# Side-chain swaps in a nanobody against a VacJ-like lipoprotein

The target is a VacJ-like lipoprotein from Verrucomicrobiota, possibly one domain of it.

Target sequence: MKIQQLYRILFLATTVTSVAIAQDDAIDLDDLFADEFEEQSTVTINDPLEKYNRAIFKFNDSVYTSLVKPVARTYSNVMPDRVERGIENVFKNLKYPSRLVGNILQGRFGQAGKETGKFALNTTVGIGGIFRPSDDFEGLQTHDEDVGQAFARWGFGHGFYLVLPFTGPTSLRDFVGDFVDDAVEPINEPWSQIEDDTDRLILRVIEITNRLPAIMELYDSMRRSAIDPYSSVRDAYAQRRARQVAQ

Starting nanobody (the binder), numbered sequentially along the chain: QVQLQESGGGLVQAGGSLRLSCAAAGRTYGIYAIGWFRQAPGKEREFVGTMNLDSGGTYYADSVKGRFIISRDNAKNTVYLQMNSLKPEDTAVYYCAARAEDKYYPIEATYWGQGTQVTVSS

All structures and outcomes here are computed predictions, untested by experiment.

## Design 1: Asp102→Gln and Ala109→Phe

Are Asp102→Gln and Ala109→Phe, both in CDR3, a predicted gain, loss or wash against the starting nanobody?

Prediction: A large loss. Originally, Asp102 rests against target Ile215 and its backbone hydrogen-bonds to target Arg240, while Ala109 grazes target Leu218 and Ser221. The variant has no reliable pose, so lost charge and added bulk are only possible causes.

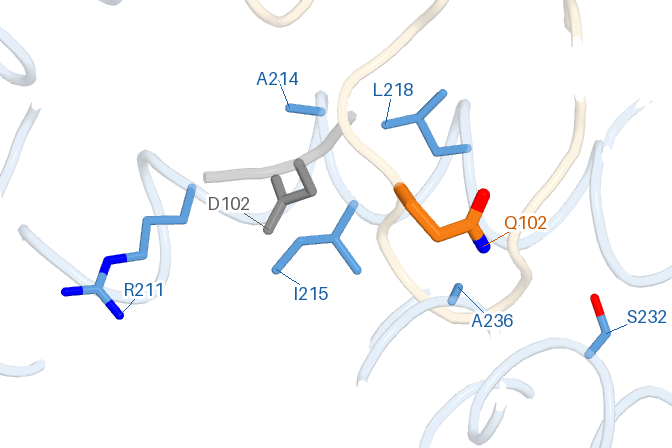
Asp102→Gln, laid onto the earlier pose near target Arg211 and Ile215, with the old side chain gray, the new one orange and target residues blue. These views use one predicted model apiece and draw its polar contacts as dashes; a bond that most other predictions lack is treated as absent in the text.

## Design 2: Tyr32→Trp and Tyr104→Arg

Would a design with Tyr32→Trp in CDR1 and Tyr104→Arg in CDR3 be preferred over the best so far?

Prediction: No, the starting nanobody binds better. Tyr32 has no stable contact to lose, but Tyr104 lies against target Arg211, which another arginine could repel. The variant cannot be placed confidently enough to check this.

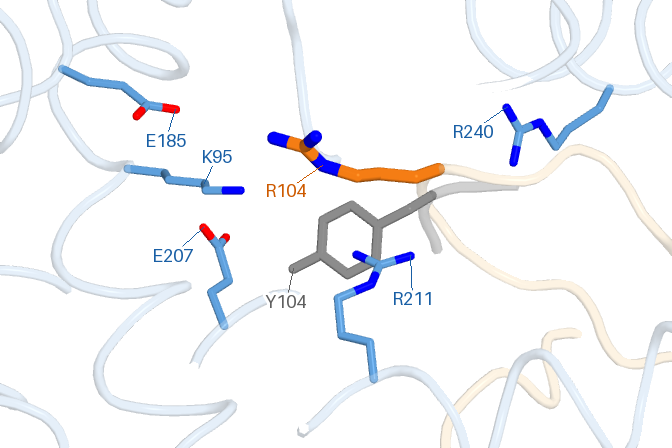
Tyr104→Arg near target Lys95 and Arg211.

## Design 3: Arg27→Lys and Arg99→Ser

Do Arg27→Lys in CDR1 and Arg99→Ser in CDR3 lose or gain predicted affinity?

Prediction: They lose a great deal. Arg27 forms salt bridges with target Asp81 and Glu84 and hydrogen bonds with target Ser76 and Met79. Lysine keeps the charge but may not sustain so broad a network. Arg99, though without a lasting contact, could also matter, and the new pose is uncertain.

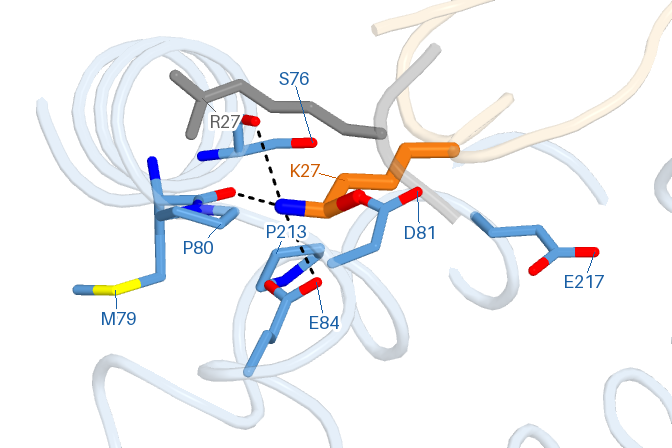
Arg27→Lys near target Ser76, Asp81 and Glu84.

## Design 4: Glu101→Asn and Glu108→Arg

Do the CDR3 swaps Glu101→Asn and Glu108→Arg enhance modelled binding?

Prediction: No, they reduce it. Both glutamates pair with target Arg243, and Glu101 also with target Arg240. Removing one negative charge and reversing the other probably suits this positive patch poorly, although no dependable pose emerges.

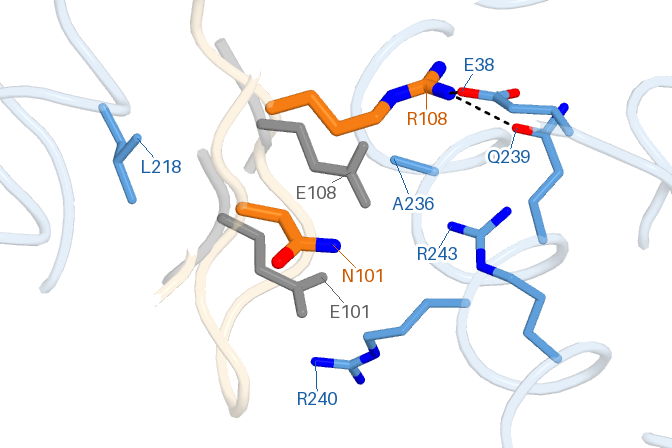
Glu101→Asn and Glu108→Arg near target Arg240 and Arg243.

## Design 5: Arg27→Gln and Lys103→Met

If built, would a design with Arg27→Gln in CDR1 and Lys103→Met in CDR3 be expected to beat the best so far?

Prediction: Probably not; it would fall short. Methionine removes a positive charge close to target Lys92, but glutamine cannot replace Arg27's salt bridges. The second effect may outweigh the first; the pose is too uncertain to tell.

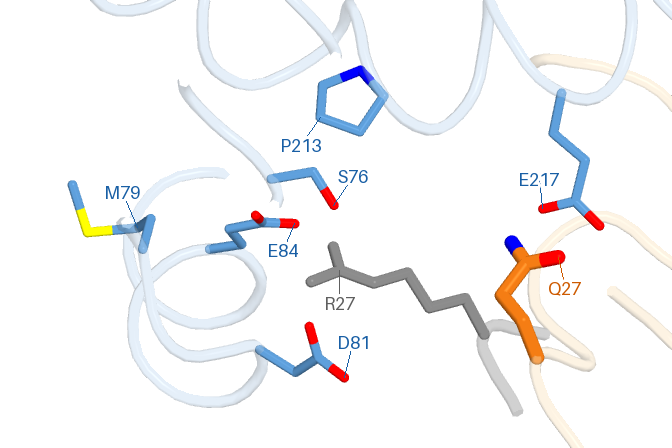
Arg27→Gln near target Asp81 and Glu84.

## Design 6: Thr28→Ser and Tyr59→Ala

Are Thr28→Ser in CDR1 and Tyr59→Ala in CDR2 bad news for predicted binding?

Prediction: No, the news is neutral. Neither residue at binder position 28 holds a contact. Tyr59 only brushes target Phe33, and in a shifted pose alanine brushes target Leu29 and Asp30, so little seems at stake. The starting nanobody remains the best design so far.

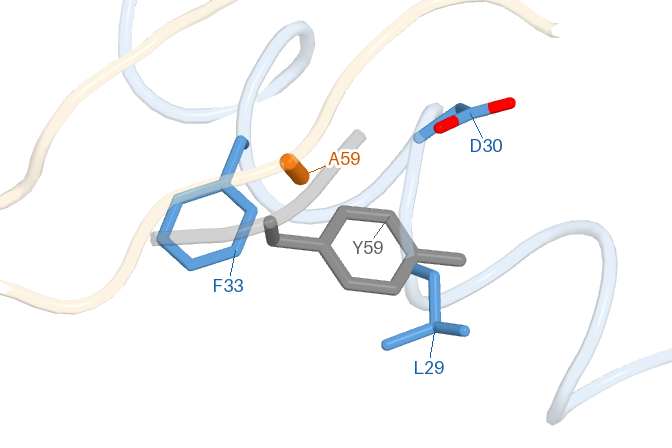
Tyr59→Ala near target Leu29, Asp30 and Phe33.

## Design 7: Tyr29→Leu and Asn52→Asp

Tyr29→Leu in CDR1 with Asn52→Asp in CDR2: gain, loss or wash?

Prediction: A gain. Tyr29 hydrogen-bonds to target Glu84 and lies against target Pro213 and Ala214; leucine instead meets target Glu88. As the pose shifts, binder Arg27 takes over Pro213 and Ala214 and pairs with target Glu217, giving up some contact with target Ser76 and Asp81. This rearrangement may help, while neither residue at binder position 52 makes a steady contact. Both swaps carry forward.

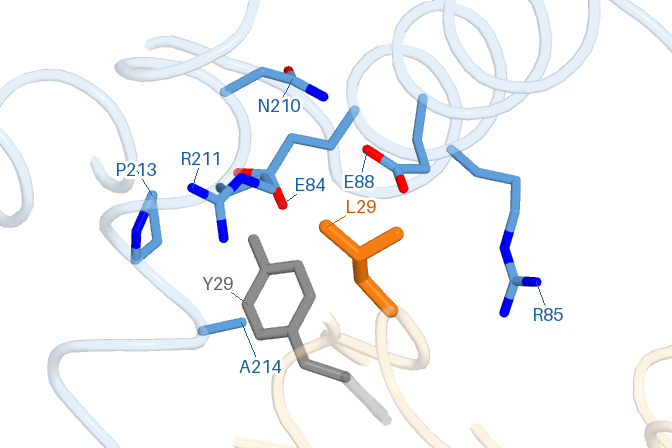
Tyr29→Leu near target Glu84, Glu88, Pro213 and Ala214.

## Design 8: Gly35→His and Ser55→Gly

Would Gly35→His in CDR1 and Ser55→Gly in CDR2 be preferred over design 7?

Prediction: No, design 7 binds better. Histidine presses on target Phe33, which Gly35 only skims, while Gly55 loses serine's faint contact with target Gln141 and His143. The binder shifts and drops hydrogen bonds to target Arg85 and Arg240, which may cost more than the added packing returns.

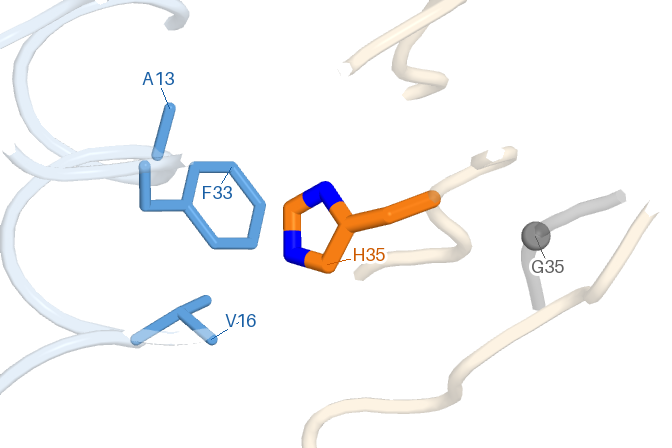
Gly35→His near target Phe33.

## Design 9: Thr58→Phe and Lys103→Trp

Do Thr58→Phe in CDR2 and Lys103→Trp in CDR3 lose or gain predicted affinity relative to design 7?

Prediction: They lose affinity. Lys103 now pairs with target Asp144; tryptophan trades that for packing on target Arg211 and Ile215. In the altered pose, binder Asp102 and Tyr104 both lose their hold on Arg211, a plausible cost. Phe58 adds only a glancing contact with target Glu138.

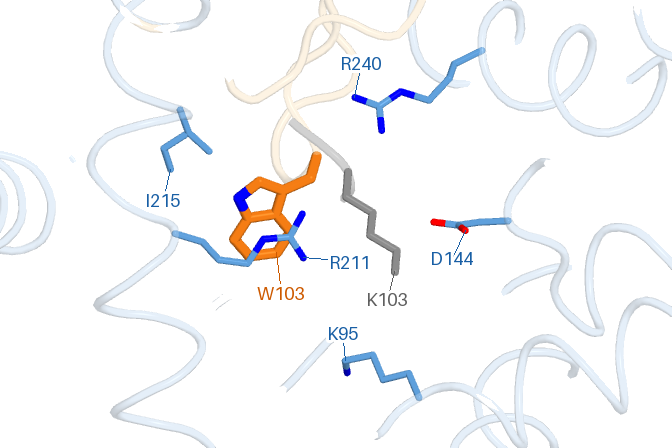
Lys103→Trp near target Asp144, Arg211 and Ile215.

## Design 10: Tyr32→Phe and Tyr59→Ala

Do Tyr32→Phe in CDR1 and Tyr59→Ala in CDR2 enhance modelled binding?

Prediction: No, it is about level with design 7, which stays the best so far. Tyr32's light touch on target Arg243 disappears, as do Tyr59's contacts with target Leu6 and Ile9. The pose moves and CDR3 exchanges some contacts for others. Neither tyrosine appears essential at this stage.

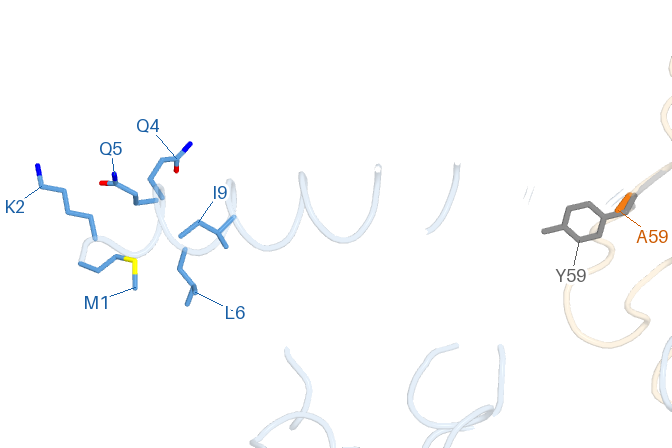
Tyr59→Ala near target Leu6 and Ile9.

## Design 11: Leu29→Phe and Tyr59→Phe

Would a design with Leu29→Phe in CDR1 and Tyr59→Phe in CDR2 be expected to beat design 7?

Prediction: Probably not; it would trail. Binder Phe29 keeps leucine's contact with target Glu88 and adds target Glu84 and Ala214. Phe59 leaves target Leu6 and Ile9 for target Leu29 and Asp30. The shift breaks hydrogen bonds to target Arg85 and Arg240, but with gains elsewhere, the contacts give no clear explanation.

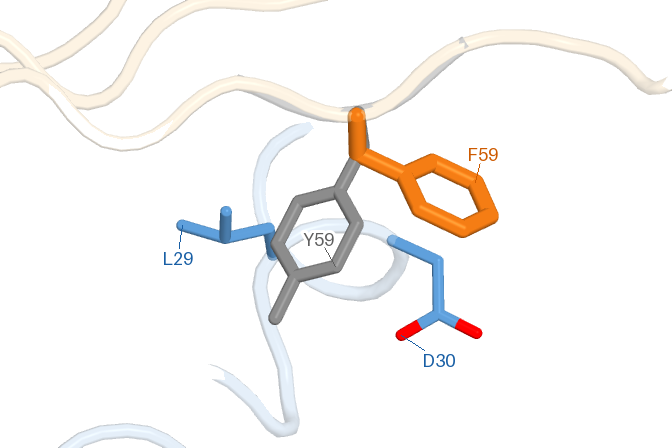
Tyr59→Phe near target Leu29 and Asp30, with the old binder laid onto the new pose.

## Design 12: Gly30→Phe and Gly57→Val

Are Gly30→Phe in CDR1 and Gly57→Val in CDR2 bad news for predicted binding?

Prediction: No, binding rises sharply. Neither glycine has a stable contact. Phe30 now covers target Ala214, a small nonpolar surface suited to a ring, while Val57 has no steady partner. The binder resettles, with Tyr32 hydrogen-bonding to target Glu36 and leaning on target Arg243, though Arg27 loses its salt bridge to target Asp81. Either swap could also help by stiffening a loop. Both carry forward.

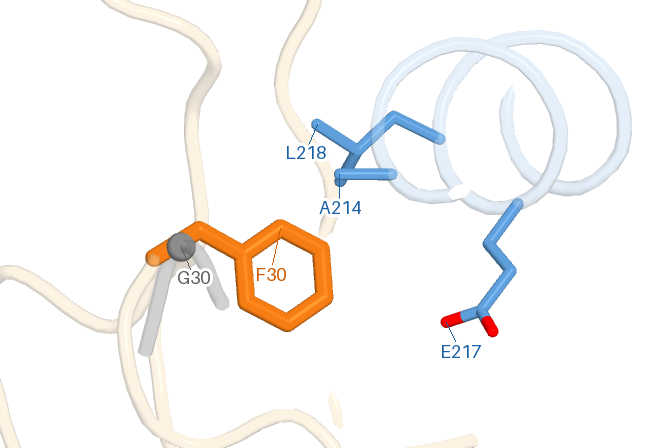
Gly30→Phe near target Ala214, Glu217 and Leu218.

## Design 13: Tyr32→Phe and Asp52→Asn

Against design 12, are Tyr32→Phe in CDR1 and Asp52→Asn in CDR2 a gain, loss or wash?

Prediction: A large loss. Phe32 still meets target Arg243 but loses target Phe33 and, lacking a hydroxyl, the bond to target Glu36. Asp52 now packs on Phe33 and hydrogen-bonds to target His143 and Gln247; asparagine merely grazes the last two. Tyr32→Phe is tolerated in design 10, so its cost may depend on the pose, or Asn52 may be responsible.

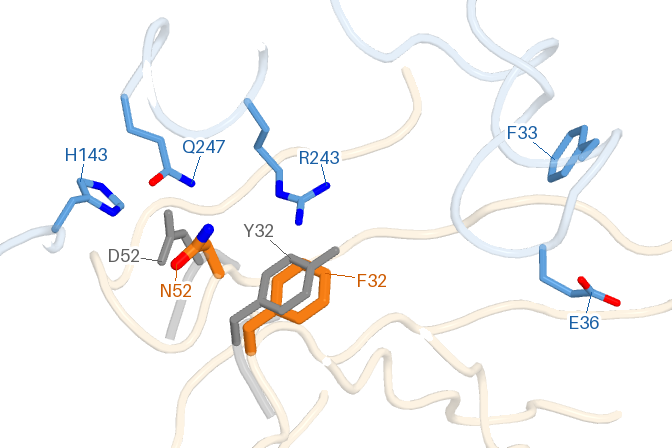
Tyr32→Phe and Asp52→Asn near target Glu36, His143 and Gln247.

## Design 14: Leu29→Trp and Tyr111→Lys

Would Leu29→Trp in CDR1 and Tyr111→Lys in CDR3 be preferred over design 12?

Prediction: Yes, this design binds better. Leucine touches target Arg85 and Glu88; tryptophan's broad ring extends along that helix to Asp81 and Glu84. Lys111 gives up only tyrosine's faint contact with target Glu217 and Leu218. The wider coverage may help, though size alone seems insufficient, given phenylalanine's showing in design 11. Both swaps carry forward.

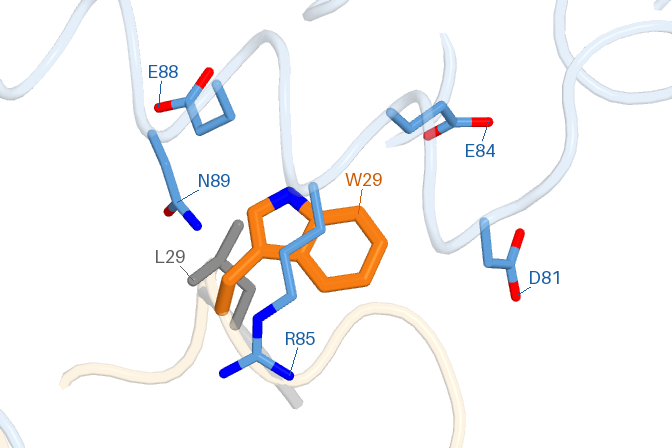
Leu29→Trp near target Asp81, Glu84, Arg85 and Glu88.

## Design 15: Tyr32→Lys and Tyr105→Trp

Do Tyr32→Lys in CDR1 and Tyr105→Trp in CDR3 lose or gain predicted affinity relative to design 14?

Prediction: They lose heavily. Lys32 gives up tyrosine's contacts with target Glu36 and Arg243 and sits near the like-charged target Lys92. Tyr105 nestles among target Phe166, Thr167, Gly168, Ile215 and Tyr219, whereas tryptophan keeps only Ile215, suggesting a poor fit. Either swap could account for the drop.

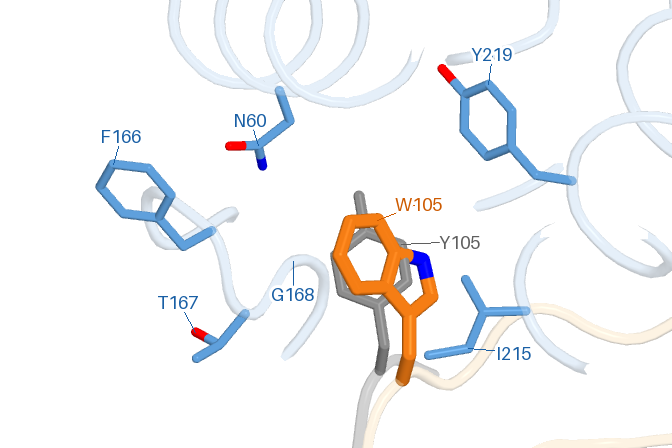
Tyr105→Trp near target Phe166, Ile215 and Tyr219.

## Design 16: Phe30→Asn and Tyr104→Asn

Do Phe30→Asn in CDR1 and Tyr104→Asn in CDR3 enhance modelled binding?

Prediction: No, it falls below design 14. Phe30 lies against target Glu88, Arg211 and Ala214, while Asn30 scarcely reaches Glu88 and Ala214. Asn104 keeps target Arg211 but loses tyrosine's contact with target Lys95. Flat rings probably cover these long side chains better than small amides do.

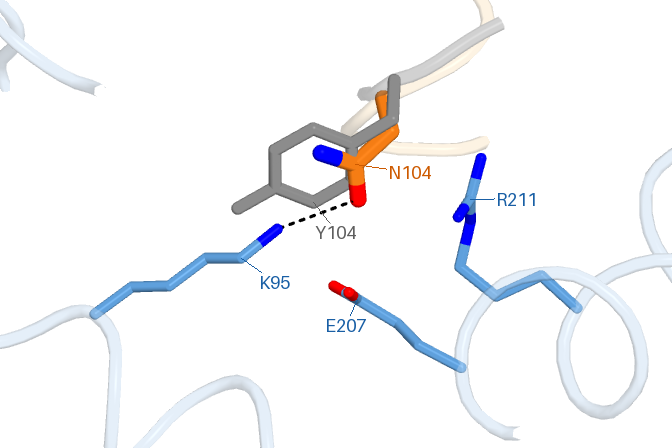
Tyr104→Asn near target Lys95 and Arg211.

## Design 17: Trp29→Phe and Asp102→Val

Would a design with Trp29→Phe in CDR1 and Asp102→Val in CDR3 be expected to beat design 14?

Prediction: Probably not; it would fall far short. Phe29 keeps target Glu84 and Arg85 but lets go of Asp81 and Glu88. Val102 spreads beyond target Ile215 to Arg211, Ala214 and Leu218, yet forfeits aspartate's salt bridge with Arg211. The extra nonpolar contact apparently cannot repay these losses.

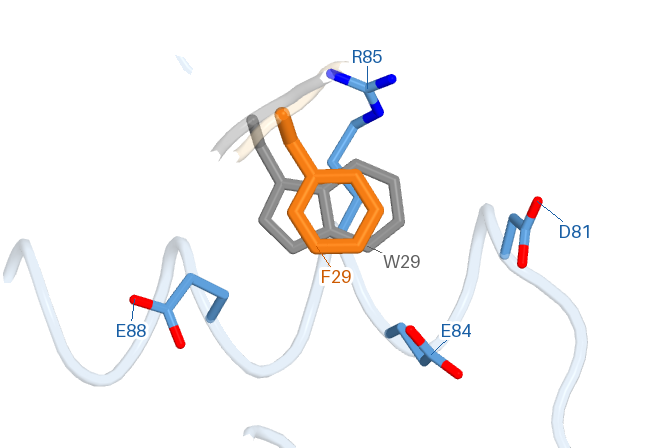
Trp29→Phe near target Asp81, Glu84, Arg85 and Glu88.

## What this target wants

Design 14 is the best overall, with a confidently modelled interface and far better predicted binding than the start. It carries Tyr29→Trp, Gly30→Phe, Asn52→Asp, Gly57→Val and Tyr111→Lys.

Final sequence: QVQLQESGGGLVQAGGSLRLSCAAAGRTWFIYAIGWFRQAPGKEREFVGTMDLDSGVTYYADSVKGRFIISRDNAKNTVYLQMNSLKPEDTAVYYCAARAEDKYYPIEATKWGQGTQVTVSS

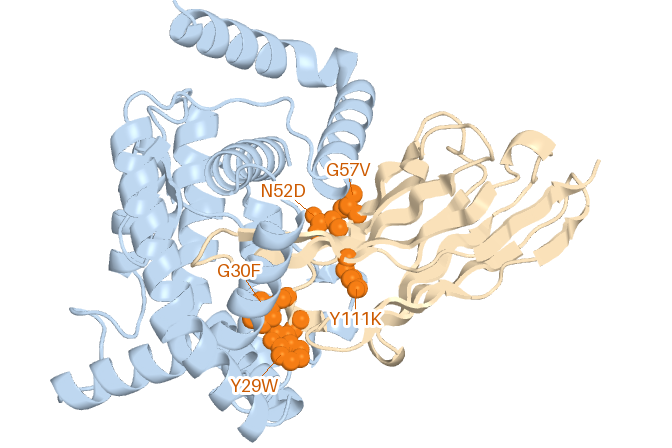
The final complex, with the target pale blue, the binder pale orange and side chains that differ from the start as orange spheres.

Because swaps come in pairs, single-position preferences are inferences. In CDR1, the predictions favor Arg27 by target Ser76 and Glu84, Trp29 along the helix from target Asp81 to Glu88, and Phe30 over target Ala214. In the final pose, Tyr32 supplies a hydroxyl to target Glu36. In CDR2 they favor Asp52, beside target Phe33 and Gln247. The contributions of binder Val57 and Lys111 remain unclear.

In CDR3, they favor acids at 101 and 108 facing target Arg240, and Asp102 paired with target Arg211. Tyr104 covers target Lys95 and Arg211, and Tyr105 fits between target Phe166 and Tyr219. Binder Pro106 and Ile107, never varied, add nonpolar packing on target Pro169, Tyr237, Leu218 and Tyr219.

The predictions disfavor designs that remove the CDR3 acids, replace Arg27 or Lys103, put positive charge at 32, 104 or 108, or use phenylalanine at 29 or tryptophan at 105. Extra packing tends not to pay when it displaces established salt bridges and hydrogen bonds.